The binder covers the outer face of several strands and a neighbouring loop on a DUF1905 domain-containing protein, a surface where exposed hydrophobic side chains lie among acidic ones.

Target sequence: MENKEAEIKRNVFEFQAVIEAVPDKGGAYVRYPGDIRKELGKGRVKVEVTFDGEPYLGSIVNMGVKNEDGSVCYIIGIRKDIRSKIGKQPGDMVFVKVKEFIK

Starting antibody Fv: VH: QVQLVQSGGGVVQPRRSLRLSCAASGFTFSKNFMHWVRQAPGKGLEWVAVITDDGKYKYYADSVKGRFTVSRDNSKNTLYLQMNSLRAEDTSVYYCARFDVVYDIDTGSIRSSHTWGQGTLVTVSS VL: QPVLTQPPSASGSPGQRVTISCSGSSSNIGSFSVNWYQQLPGTAPKLLIYSNNNRPSGVPDRFSGSKSGTSASLAISGLQSEDEAVYYCAATDYSGGSIIVFGGGTKLTVL

Co-folded model of the target and the binder:
Amino acid sequence: MENKEAEIKRNVFEFQAVIEAVPDKGGAYVRYPGDIRKELGKGRVKVEVTFDGEPYLGSIVNMGVKNEDGSVCYIIGIRKDIRSKIGKQPGDMVFVKVKEFIK
Amino acid sequence: QVQLVQSGGGVVQPRRSLRLSCAASGFTFSKNFMHWVRQAPGKGLEWVAVITDDGKYKYYADSVKGRFTVSRDNSKNTLYLQMNSLRAEDTSVYYCARFDVVYDIDTGSIRSSHTWGQGTLVTVSS
Amino acid sequence: QPVLTQPPSASGSPGQRVTISCSGSSSNIGSFSVNWYQQLPGTAPKLLIYSNNNRPSGVPDRFSGSKSGTSASLAISGLQSEDEAVYYCAATDYSGGSIIVFGGGTKLTVL
């Protein structure tokens, strides 16, 4: 078994993001700054994250959002119950920590 | 060679305005959130503002909200801070900064891309 | 008032080890990585430690960082005269009006 601290460091990622509304549906998401296709060879991956320190089990996915250069912008959905717990809504900045990619 | 080169400081009277500029090079400016941080003479660092990579969202410290506006021009790789209704307590060295952490898939490690400008002094006095 | 608490000063003789503490809360250090900056007189801050305990290229290995709970520590071993500077801790904060919070700075004197 590899050193747990070394494994965690390889997979940890922290970033600032804005909560964005999904038009017409009441859902919300944040943009993921990485490219999981290049990083992991996948178009979808499960993740353990925190939003403002609040634990969340979600997925990094392609849902049709594009970067300014036309490339795929992967996202992480953020459920309403989590938004309520951290007291934030679309248009607010949230701090995301990717603790672990789940295989 | 990542650089942030600042300009636009000076001495100004209270209630007047000043605009600071921060020219970026050596990285993809349009993919980075950009920050302003200030430091009053002999004092510590105080976060002032952040603007998102596309410029759509802007956030401010309570001490400057309503008076300062952060903006950017991605076609010119330039960040701005418009400071209106200046007060004596706004006297500070103003730094533009990038605070990024990048995941490196090849090594599996996280690396930092923190960059500070050289600082621009703004003095607000009668 | 700084959100993160640091001692205002620290001192040591050449060759000694000094530590600088940084105390925060669950909304900053308790949740997110701590960075340390070194500020030499008349210059911009320089990243010294990122992600709690990592050194950027060019920072000597006598600088080290650690974090436990809501507190962090910077250690400088083999103290040298060029280490005389002000040291700041910093972290993201999700509860206040400031996106990034800093310690008040610790002025390190080399005796």

Every structure and binding effect here is computed; none is measured. Numbering runs sequentially along each chain rather than by an antibody scheme. Binder residues are marked heavy-chain or light-chain, and unmarked residues are the target's. Each round edits the parent, the best design so far.

Problem 1. Heavy-chain Lys31 in CDR-H1 forms a salt bridge with Asp69, and light-chain Thr92 in CDR-L3 rests against Phe95. If we make heavy-chain K31R + light-chain T92Y, do we lose predicted affinity?

Solution. No, we gain a great deal, and this variant becomes the parent. The arginine keeps the bridge and adds a hydrogen bond to Ser71, while the tyrosine spreads across Glu14, Gln16 and Phe95. Both longer side chains reach more of the target, so either or both may contribute.

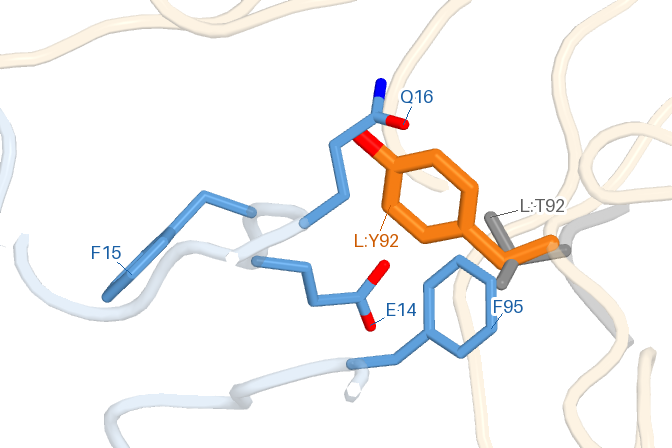
Light-chain T92Y, old side chain in gray and new in orange, with target Glu14, Phe15, Gln16 and Phe95 in blue. Here and below, any dashes link polar atoms that lie close in one sampled model; a bond that most other predictions lack is treated as absent in the text.

Problem 2. Neither heavy-chain Arg111 in CDR-H3 nor light-chain Ser57 in CDR-L2 contacts the target consistently. Where does heavy-chain R111H + light-chain S57K land relative to the parent?

Solution. On par in predicted binding, so the parent stays. The replacements find no lasting partners either, which probably explains why the charge changes matter little.

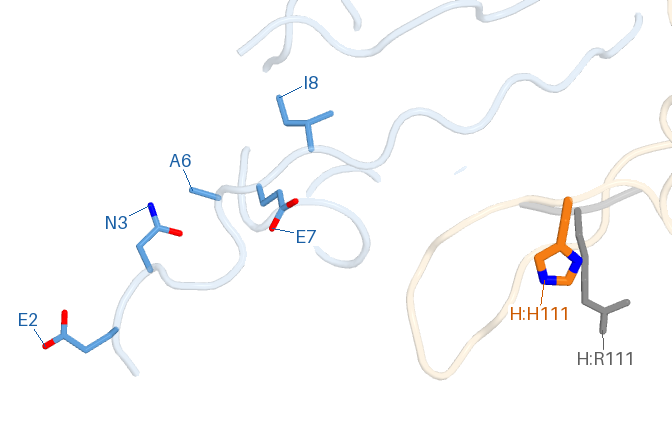
Heavy-chain R111H with target Glu2, Asn3, Ala6, Glu7 and Ile8.

Problem 3. Heavy-chain Tyr57 in CDR-H2 lies against Val18 and Gly91; heavy-chain Ser113 and light-chain Arg55 have no stable contacts. Should we expect heavy-chain Y57L + S113D + light-chain R55K to bind better or worse?

Solution. Predicted binding drops sharply. The leucine only grazes Gly91 and Met93, and the other replacements remain unengaged. The binder shifts, gaining contacts with Glu68 and Val18 but breaking the salt bridges from heavy-chain Asp53 and Asp54 to target Arg31. Losing the broad ring is a plausible cause, though it is not tested alone.

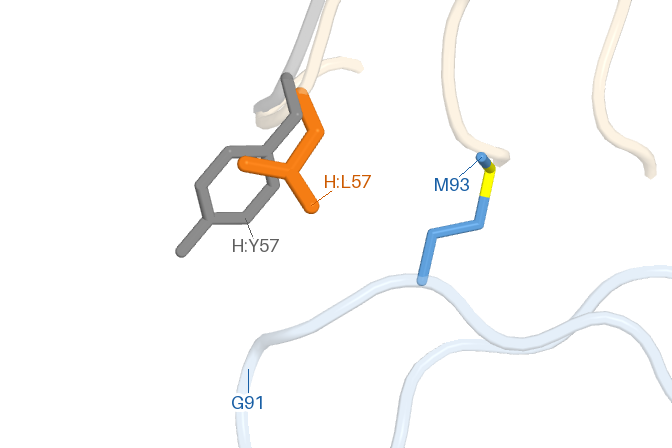
Heavy-chain Y57L near target Gly91 and Met93, with the old binder laid onto the new pose.

Problem 4. Heavy-chain Ser30 brushes Glu68, and light-chain Asp93 brushes Phe95. Is it correct to say that heavy-chain S30T + light-chain D93T outperforms the parent?

Solution. No, it is predicted to underperform. Heavy-chain Thr30 still brushes Glu68, while light-chain Thr93 has no regular partner. The pose moves, and light-chain Phe32 and Ser33 lose contacts with Glu14. These peripheral positions may help shape the loops that do the binding.

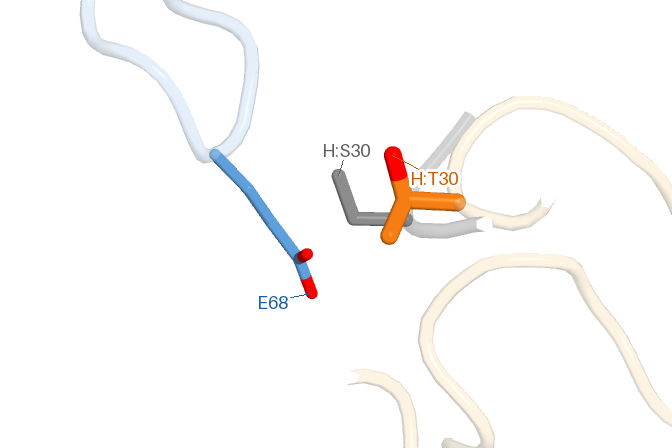
Heavy-chain S30T beside target Glu68.

Problem 5. Heavy-chain Arg31 bonds to Asp69 and Ser71, heavy-chain Arg111 is unengaged, and light-chain Tyr92 covers Glu14, Gln16 and Phe95. Does heavy-chain R31K + R111E + light-chain Y92A cost affinity?

Solution. Yes, predicted affinity falls steeply. In a shifted pose, the lysine merely leans on Asn67, the glutamate finds no partner, and the alanine retains only Phe95. Heavy-chain Asp54 also approaches the like-charged Glu20. Giving up both side chains gained in round 1 probably accounts for much of the loss.

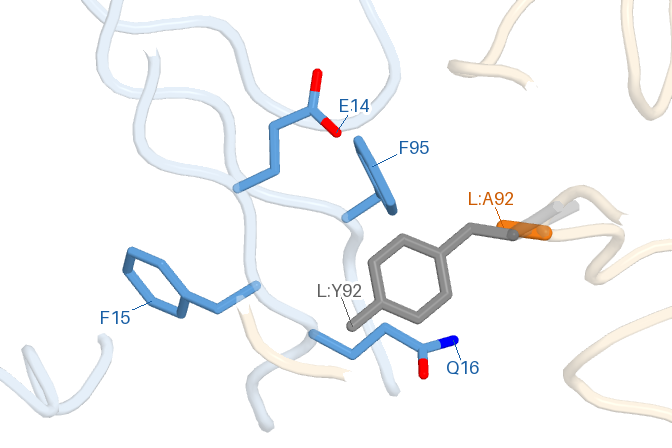
Light-chain Y92A with target Glu14, Phe15, Gln16 and Phe95.

Problem 6. Heavy-chain Phe27 in CDR-H1, like heavy-chain Arg111, makes no sustained contact. Where does heavy-chain F27L + R111M fall against the parent?

Solution. Below it in predicted binding. Neither replacement engages the target, yet the binder moves and heavy-chain Ile110 leaves Phe13. Direct contacts do not explain this; the phenylalanine may support its loop from within.

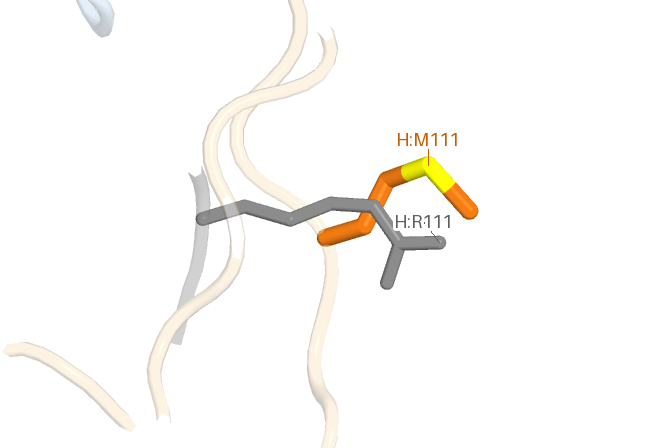
Heavy-chain R111M, with the old binder laid onto the new pose and no target residue close enough to draw.

Problem 7. Heavy-chain Ser112 and light-chain framework Tyr50 lack steady partners, while light-chain Tyr92 spans Glu14, Gln16 and Phe95. Would heavy-chain S112W + light-chain Y50V + Y92W bind better or worse?

Solution. Neither; the prediction is about the same, and the parent stays. Light-chain Trp92 keeps the tyrosine's partners and adds Phe15, suggesting that either large ring fits. Heavy-chain Trp112 meets Ile8, light-chain Val50 grazes Ala6 and heavy-chain Arg111 pairs with Glu5, all without net benefit.

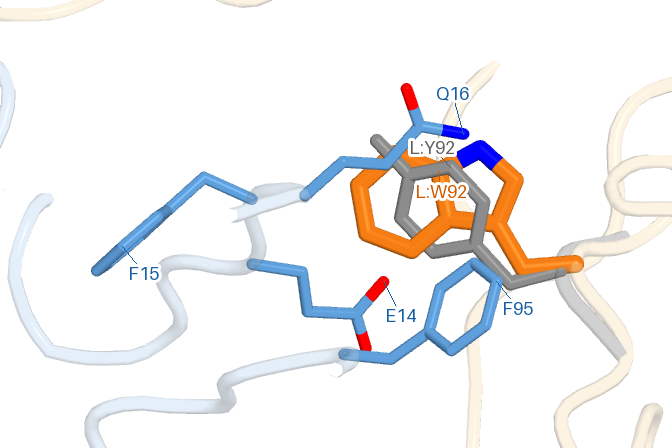
Light-chain Y92W with target Glu14, Phe15, Gln16 and Phe95.

Problem 8. Heavy-chain Arg31 holds Asp69 and Ser71, and light-chain Arg55 has no regular contact. Does heavy-chain R31N + light-chain R55P outperform the parent?

Solution. No, it is predicted to do far worse, and its placement is too uncertain for contacts to be read. Asparagine cannot form a salt bridge, and proline may distort CDR-L2; either could be responsible.

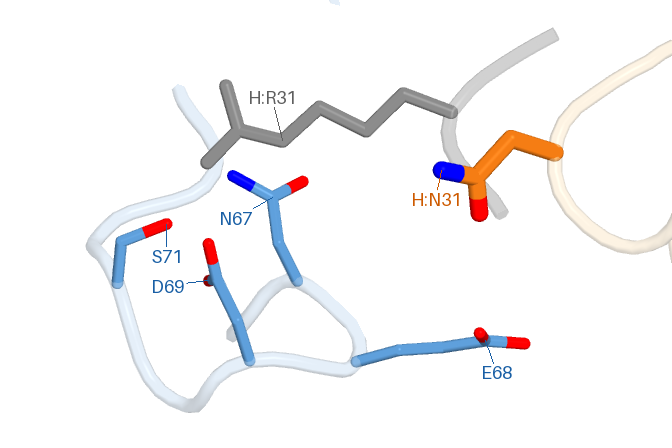
Heavy-chain R31N with target Asn67, Glu68, Asp69 and Ser71.

Problem 9. Heavy-chain Ser30 skims Glu68, and heavy-chain Gly108 in CDR-H3 skims Asp35, Lys38 and Glu39. If we make heavy-chain S30R + G108Q, do we lose affinity?

Solution. Yes, predicted affinity falls. The arginine forms a salt bridge with Asp69, but the glutamine holds no contact and the pose changes. CDR-H3 may need glycine's flexibility, though both variants that replace heavy-chain Ser30 also lose ground.

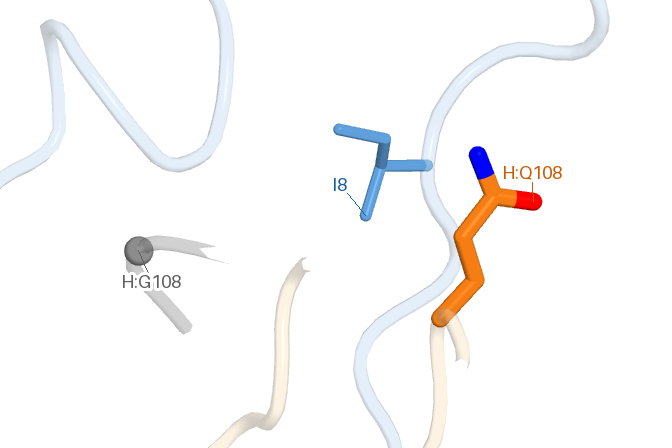
Heavy-chain G108Q near target Ile8, with the old binder laid onto the new pose.

Problem 10. Heavy-chain Phe33 sits on Gln16, Ala17 and Met93; heavy-chain Tyr103 touches Asp35 and hydrogen-bonds to Lys38; light-chain Tyr94 lies on Asp52 and Phe95. Where does heavy-chain F33D + Y103D + light-chain Y94S land?

Solution. Far below the parent in predicted binding, with no reliable placement. Removing three rings probably strips away too much packing, and the two aspartates bring negative charge toward an already acidic surface.

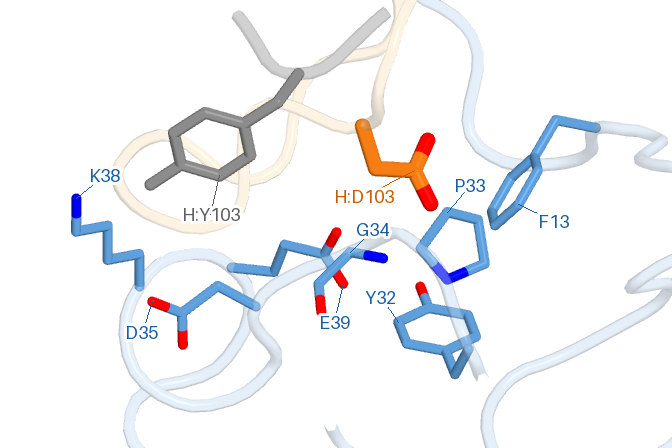
Heavy-chain Y103D, laid onto the earlier design's pose, with target residues including Phe13, Asp35, Lys38 and Glu39.

Problem 11. Heavy-chain Asp54 in CDR-H2 forms a salt bridge with target Arg31, while heavy-chain Asp106 in CDR-H3 is unengaged. Is heavy-chain D54Y + D106P expected to bind better or worse?

Solution. Worse. The tyrosine hydrogen-bonds to target Arg31 and the Glu68 backbone and lies against Asn67, while the proline grazes Glu39. As the binder shifts, heavy-chain Ile105 gains Glu39 and heavy-chain Ile110 loses Phe13. The new contacts may not repay the lost charge pair, or proline may restrict the loop.

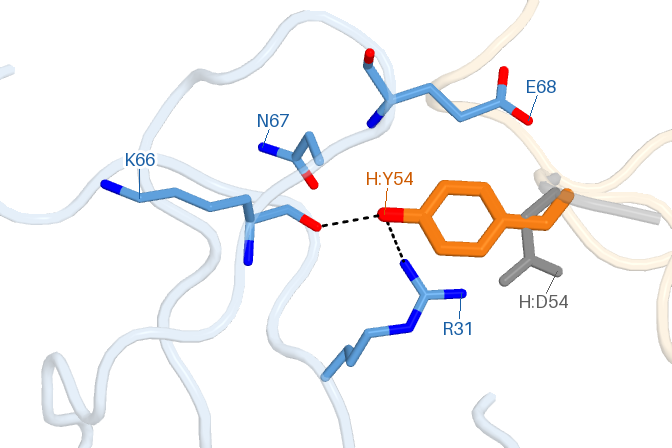
Heavy-chain D54Y with target Arg31, Lys66, Asn67 and Glu68.

Problem 12. Heavy-chain Phe33 in CDR-H1 covers Gln16, Ala17 and Met93, heavy-chain Arg111 has no fixed partner, and light-chain Ile99 in CDR-L3 meets Met93 and Phe95. Does heavy-chain F33W + R111K + light-chain I99P outperform the parent?

Solution. Yes, predicted binding improves, and all three edits pass into the new parent. The tryptophan extends to Val18, the proline keeps both hydrophobic partners, and the lysine stays unengaged. Wider coverage by the larger ring is a likely reason, although proline could also steady its loop.

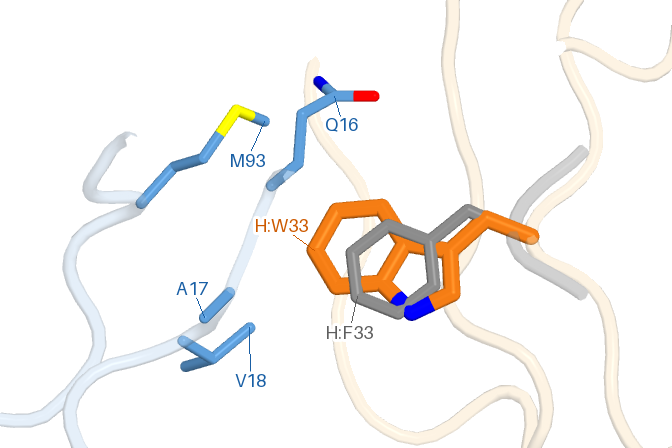
Heavy-chain F33W with target Gln16, Ala17, Val18 and Met93.

Problem 13. In this parent, heavy-chain Arg31 only grazes Pro33, Asn67, Asp69 and Ser71. Heavy-chain Trp33 covers Gln16 to Val18 and Met93, and light-chain Tyr92 covers Glu14 to Gln16 and Phe95. Does heavy-chain R31K + W33F + light-chain Y92A cost affinity?

Solution. Yes, predicted affinity falls a long way. The lysine remains loosely engaged, the phenylalanine misses Val18 and Met93, and the alanine keeps only Phe95. Light-chain Pro99 also loses Met93. Thinner packing across the strands is the likeliest explanation.

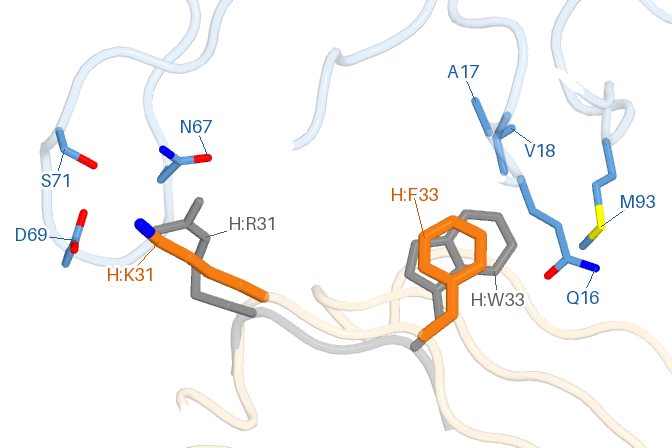
Heavy-chain W33F + R31K with target Gln16, Ala17, Val18, Asn67, Asp69, Ser71 and Met93.

Problem 14. Heavy-chain Asp100 and Asp106, both in CDR-H3, make no consistent target contact. Where does heavy-chain D100H + D106S land relative to the parent?

Solution. Above it in predicted binding, so it becomes the parent. The histidine has no partner, but the serine hydrogen-bonds through its backbone to Arg10, bonds to the Glu39 backbone and rests on Leu40. Heavy-chain Val101 and Tyr103 gain Phe13, and the latter bonds to the Asn11 backbone, although heavy-chain Trp33 loses Met93. Shedding two negative charges may let the loop settle near the acidic helix, with serine supplying a hydrogen-bond donor that the earlier proline lacks.

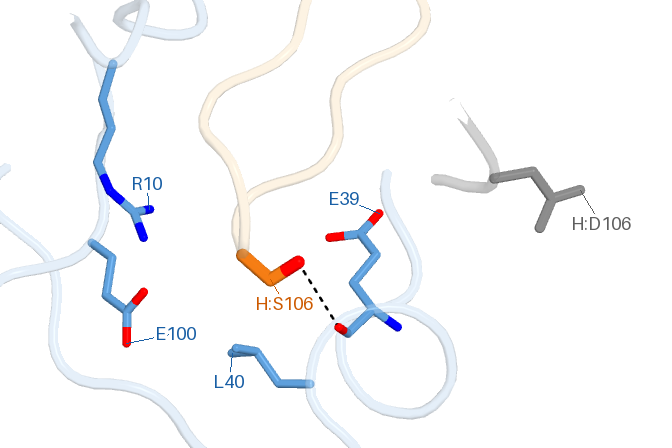
Heavy-chain D106S with target Arg10, Glu39, Leu40 and Glu100, the old binder laid onto the new pose.

Problem 15. In CDR-L1, light-chain Ser31 bonds to Lys97 through its backbone, and light-chain Ser33 bonds to Glu14 through both backbone and side chain. Would light-chain S31G + S33Y bind better or worse?

Solution. Neither; predicted binding is about level, and the parent stays. Both backbone bonds survive. The tyrosine trades the side-chain bond for packing on Val12 and Glu14 and a bond to the Val12 backbone, apparently an even exchange.

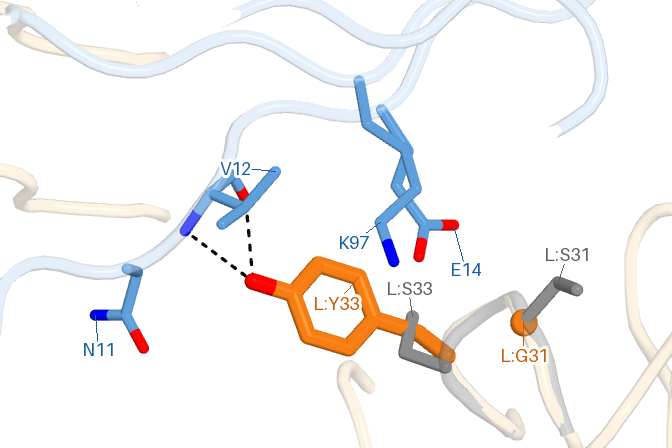
Light-chain S33Y + S31G with target Asn11, Val12, Glu14 and Lys97.

Problem 16. Heavy-chain Gly108 now makes two backbone hydrogen bonds with Asn11, and light-chain Ser33 makes two bonds with Glu14. Does heavy-chain G108R + light-chain S33A outperform the parent?

Solution. No, it is predicted to underperform. Each position keeps just one bond, and although the arginine reaches Lys4, heavy-chain Tyr103 lets go of Asn11. A side chain in place of glycine may unsettle the loop, and alanine, unlike tyrosine, offers nothing in return for the lost hydroxyl.

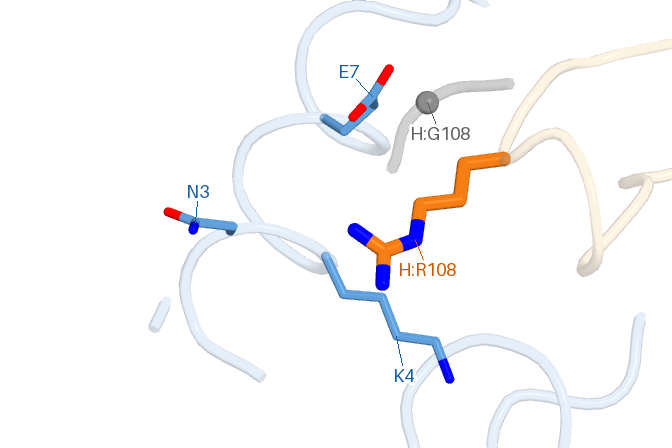
Heavy-chain G108R with target Asn3, Lys4 and Glu7, the old binder laid onto the new pose.

Problem 17. Heavy-chain Tyr59 in CDR-H2 touches Val18 and Met93 and bonds to the Gly91 backbone; light-chain Tyr94 lies on Asp52 and Phe95. If we make heavy-chain Y59I + light-chain Y94Q, do we lose affinity?

Solution. No, predicted affinity is roughly kept, and the parent stays. The isoleucine retains only Met93 and the glutamine only Phe95. Those hydrophobic contacts may be the ones that matter at these positions.

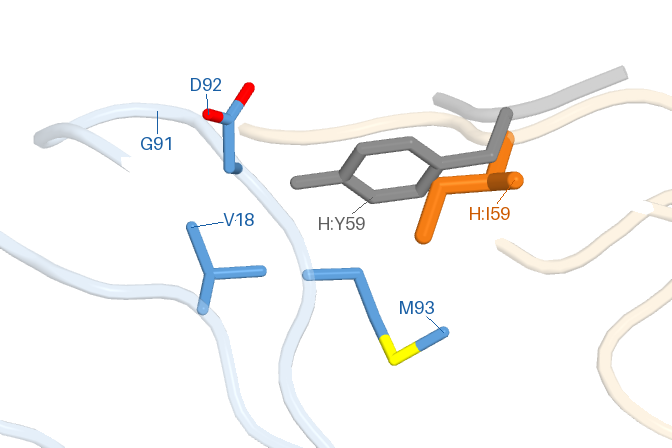
Heavy-chain Y59I with target Val18, Gly91, Asp92 and Met93.

Problem 18. Heavy-chain Trp33 spans Gln16 to Val18, light-chain Tyr94 meets Asp52 and Phe95, and light-chain Pro99 meets Met93 and Phe95. Where does heavy-chain W33L + light-chain Y94F + P99T land?

Solution. Far below the parent in predicted binding. The leucine keeps only Gln16, the phenylalanine leaves Phe95 for Asp52 and Gly53, and the threonine loses Met93. CDR-H3 gains Phe101 but loses contacts with Asn11, Glu39 and Glu100. Weakening the central packing at three points probably does the damage.

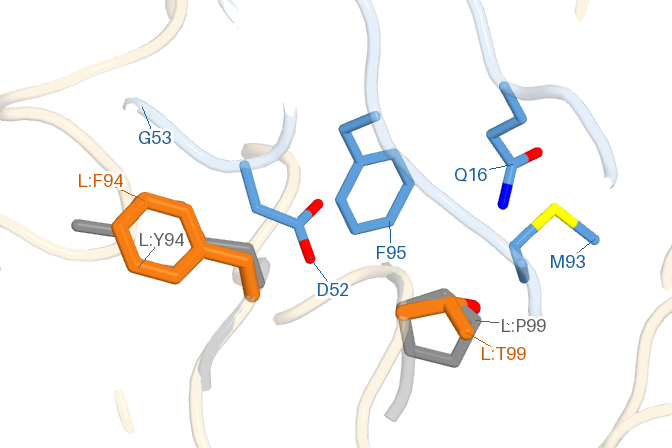
Light-chain Y94F + P99T with target Gln16, Asp52, Gly53, Met93 and Phe95.

The best design overall comes from round 14 and is predicted, with a confidently modelled interface, to bind far better than the start. It carries heavy-chain K31R + F33W + D100H + D106S + R111K and light-chain T92Y + I99P.

Final sequence: VH: QVQLVQSGGGVVQPRRSLRLSCAASGFTFSRNWMHWVRQAPGKGLEWVAVITDDGKYKYYADSVKGRFTVSRDNSKNTLYLQMNSLRAEDTSVYYCARFHVVYDISTGSIKSSHTWGQGTLVTVSS VL: QPVLTQPPSASGSPGQRVTISCSGSSSNIGSFSVNWYQQLPGTAPKLLIYSNNNRPSGVPDRFSGSKSGTSASLAISGLQSEDEAVYYCAAYDYSGGSPIVFGGGTKLTVL

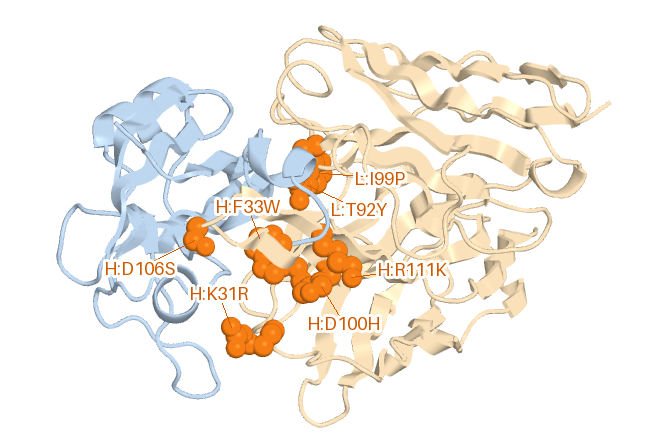
The whole final complex, target in pale blue and binder in pale orange, with side chains that differ from the start as orange spheres.

The predictions favor broad rings over the target strand from Glu14 to Val18: tryptophan at heavy-chain 33, tyrosine at heavy-chain 57, and tyrosine or tryptophan at light-chain 92. Met93 and Phe95 suit nonpolar packing, such as proline at light-chain 99, while heavy-chain 59 and light-chain 94 tolerate some non-aromatic replacements. Around this core, they favor arginine at heavy-chain 31 facing Asp69, aspartate at heavy-chain 54, and serine or tyrosine at light-chain 33 beside Glu14. In CDR-H3, serine at heavy-chain 106 and glycine at heavy-chain 108 suit close hydrogen bonding to Arg10, Asn11 and Glu39.

Because the edits come in groups, each single-position preference is an inference. Taken together, the predictions argue against shrinking the central rings, adding acidic residues to CDR-H3, replacing heavy-chain Gly108, or assuming that a residue with few contacts is free to change.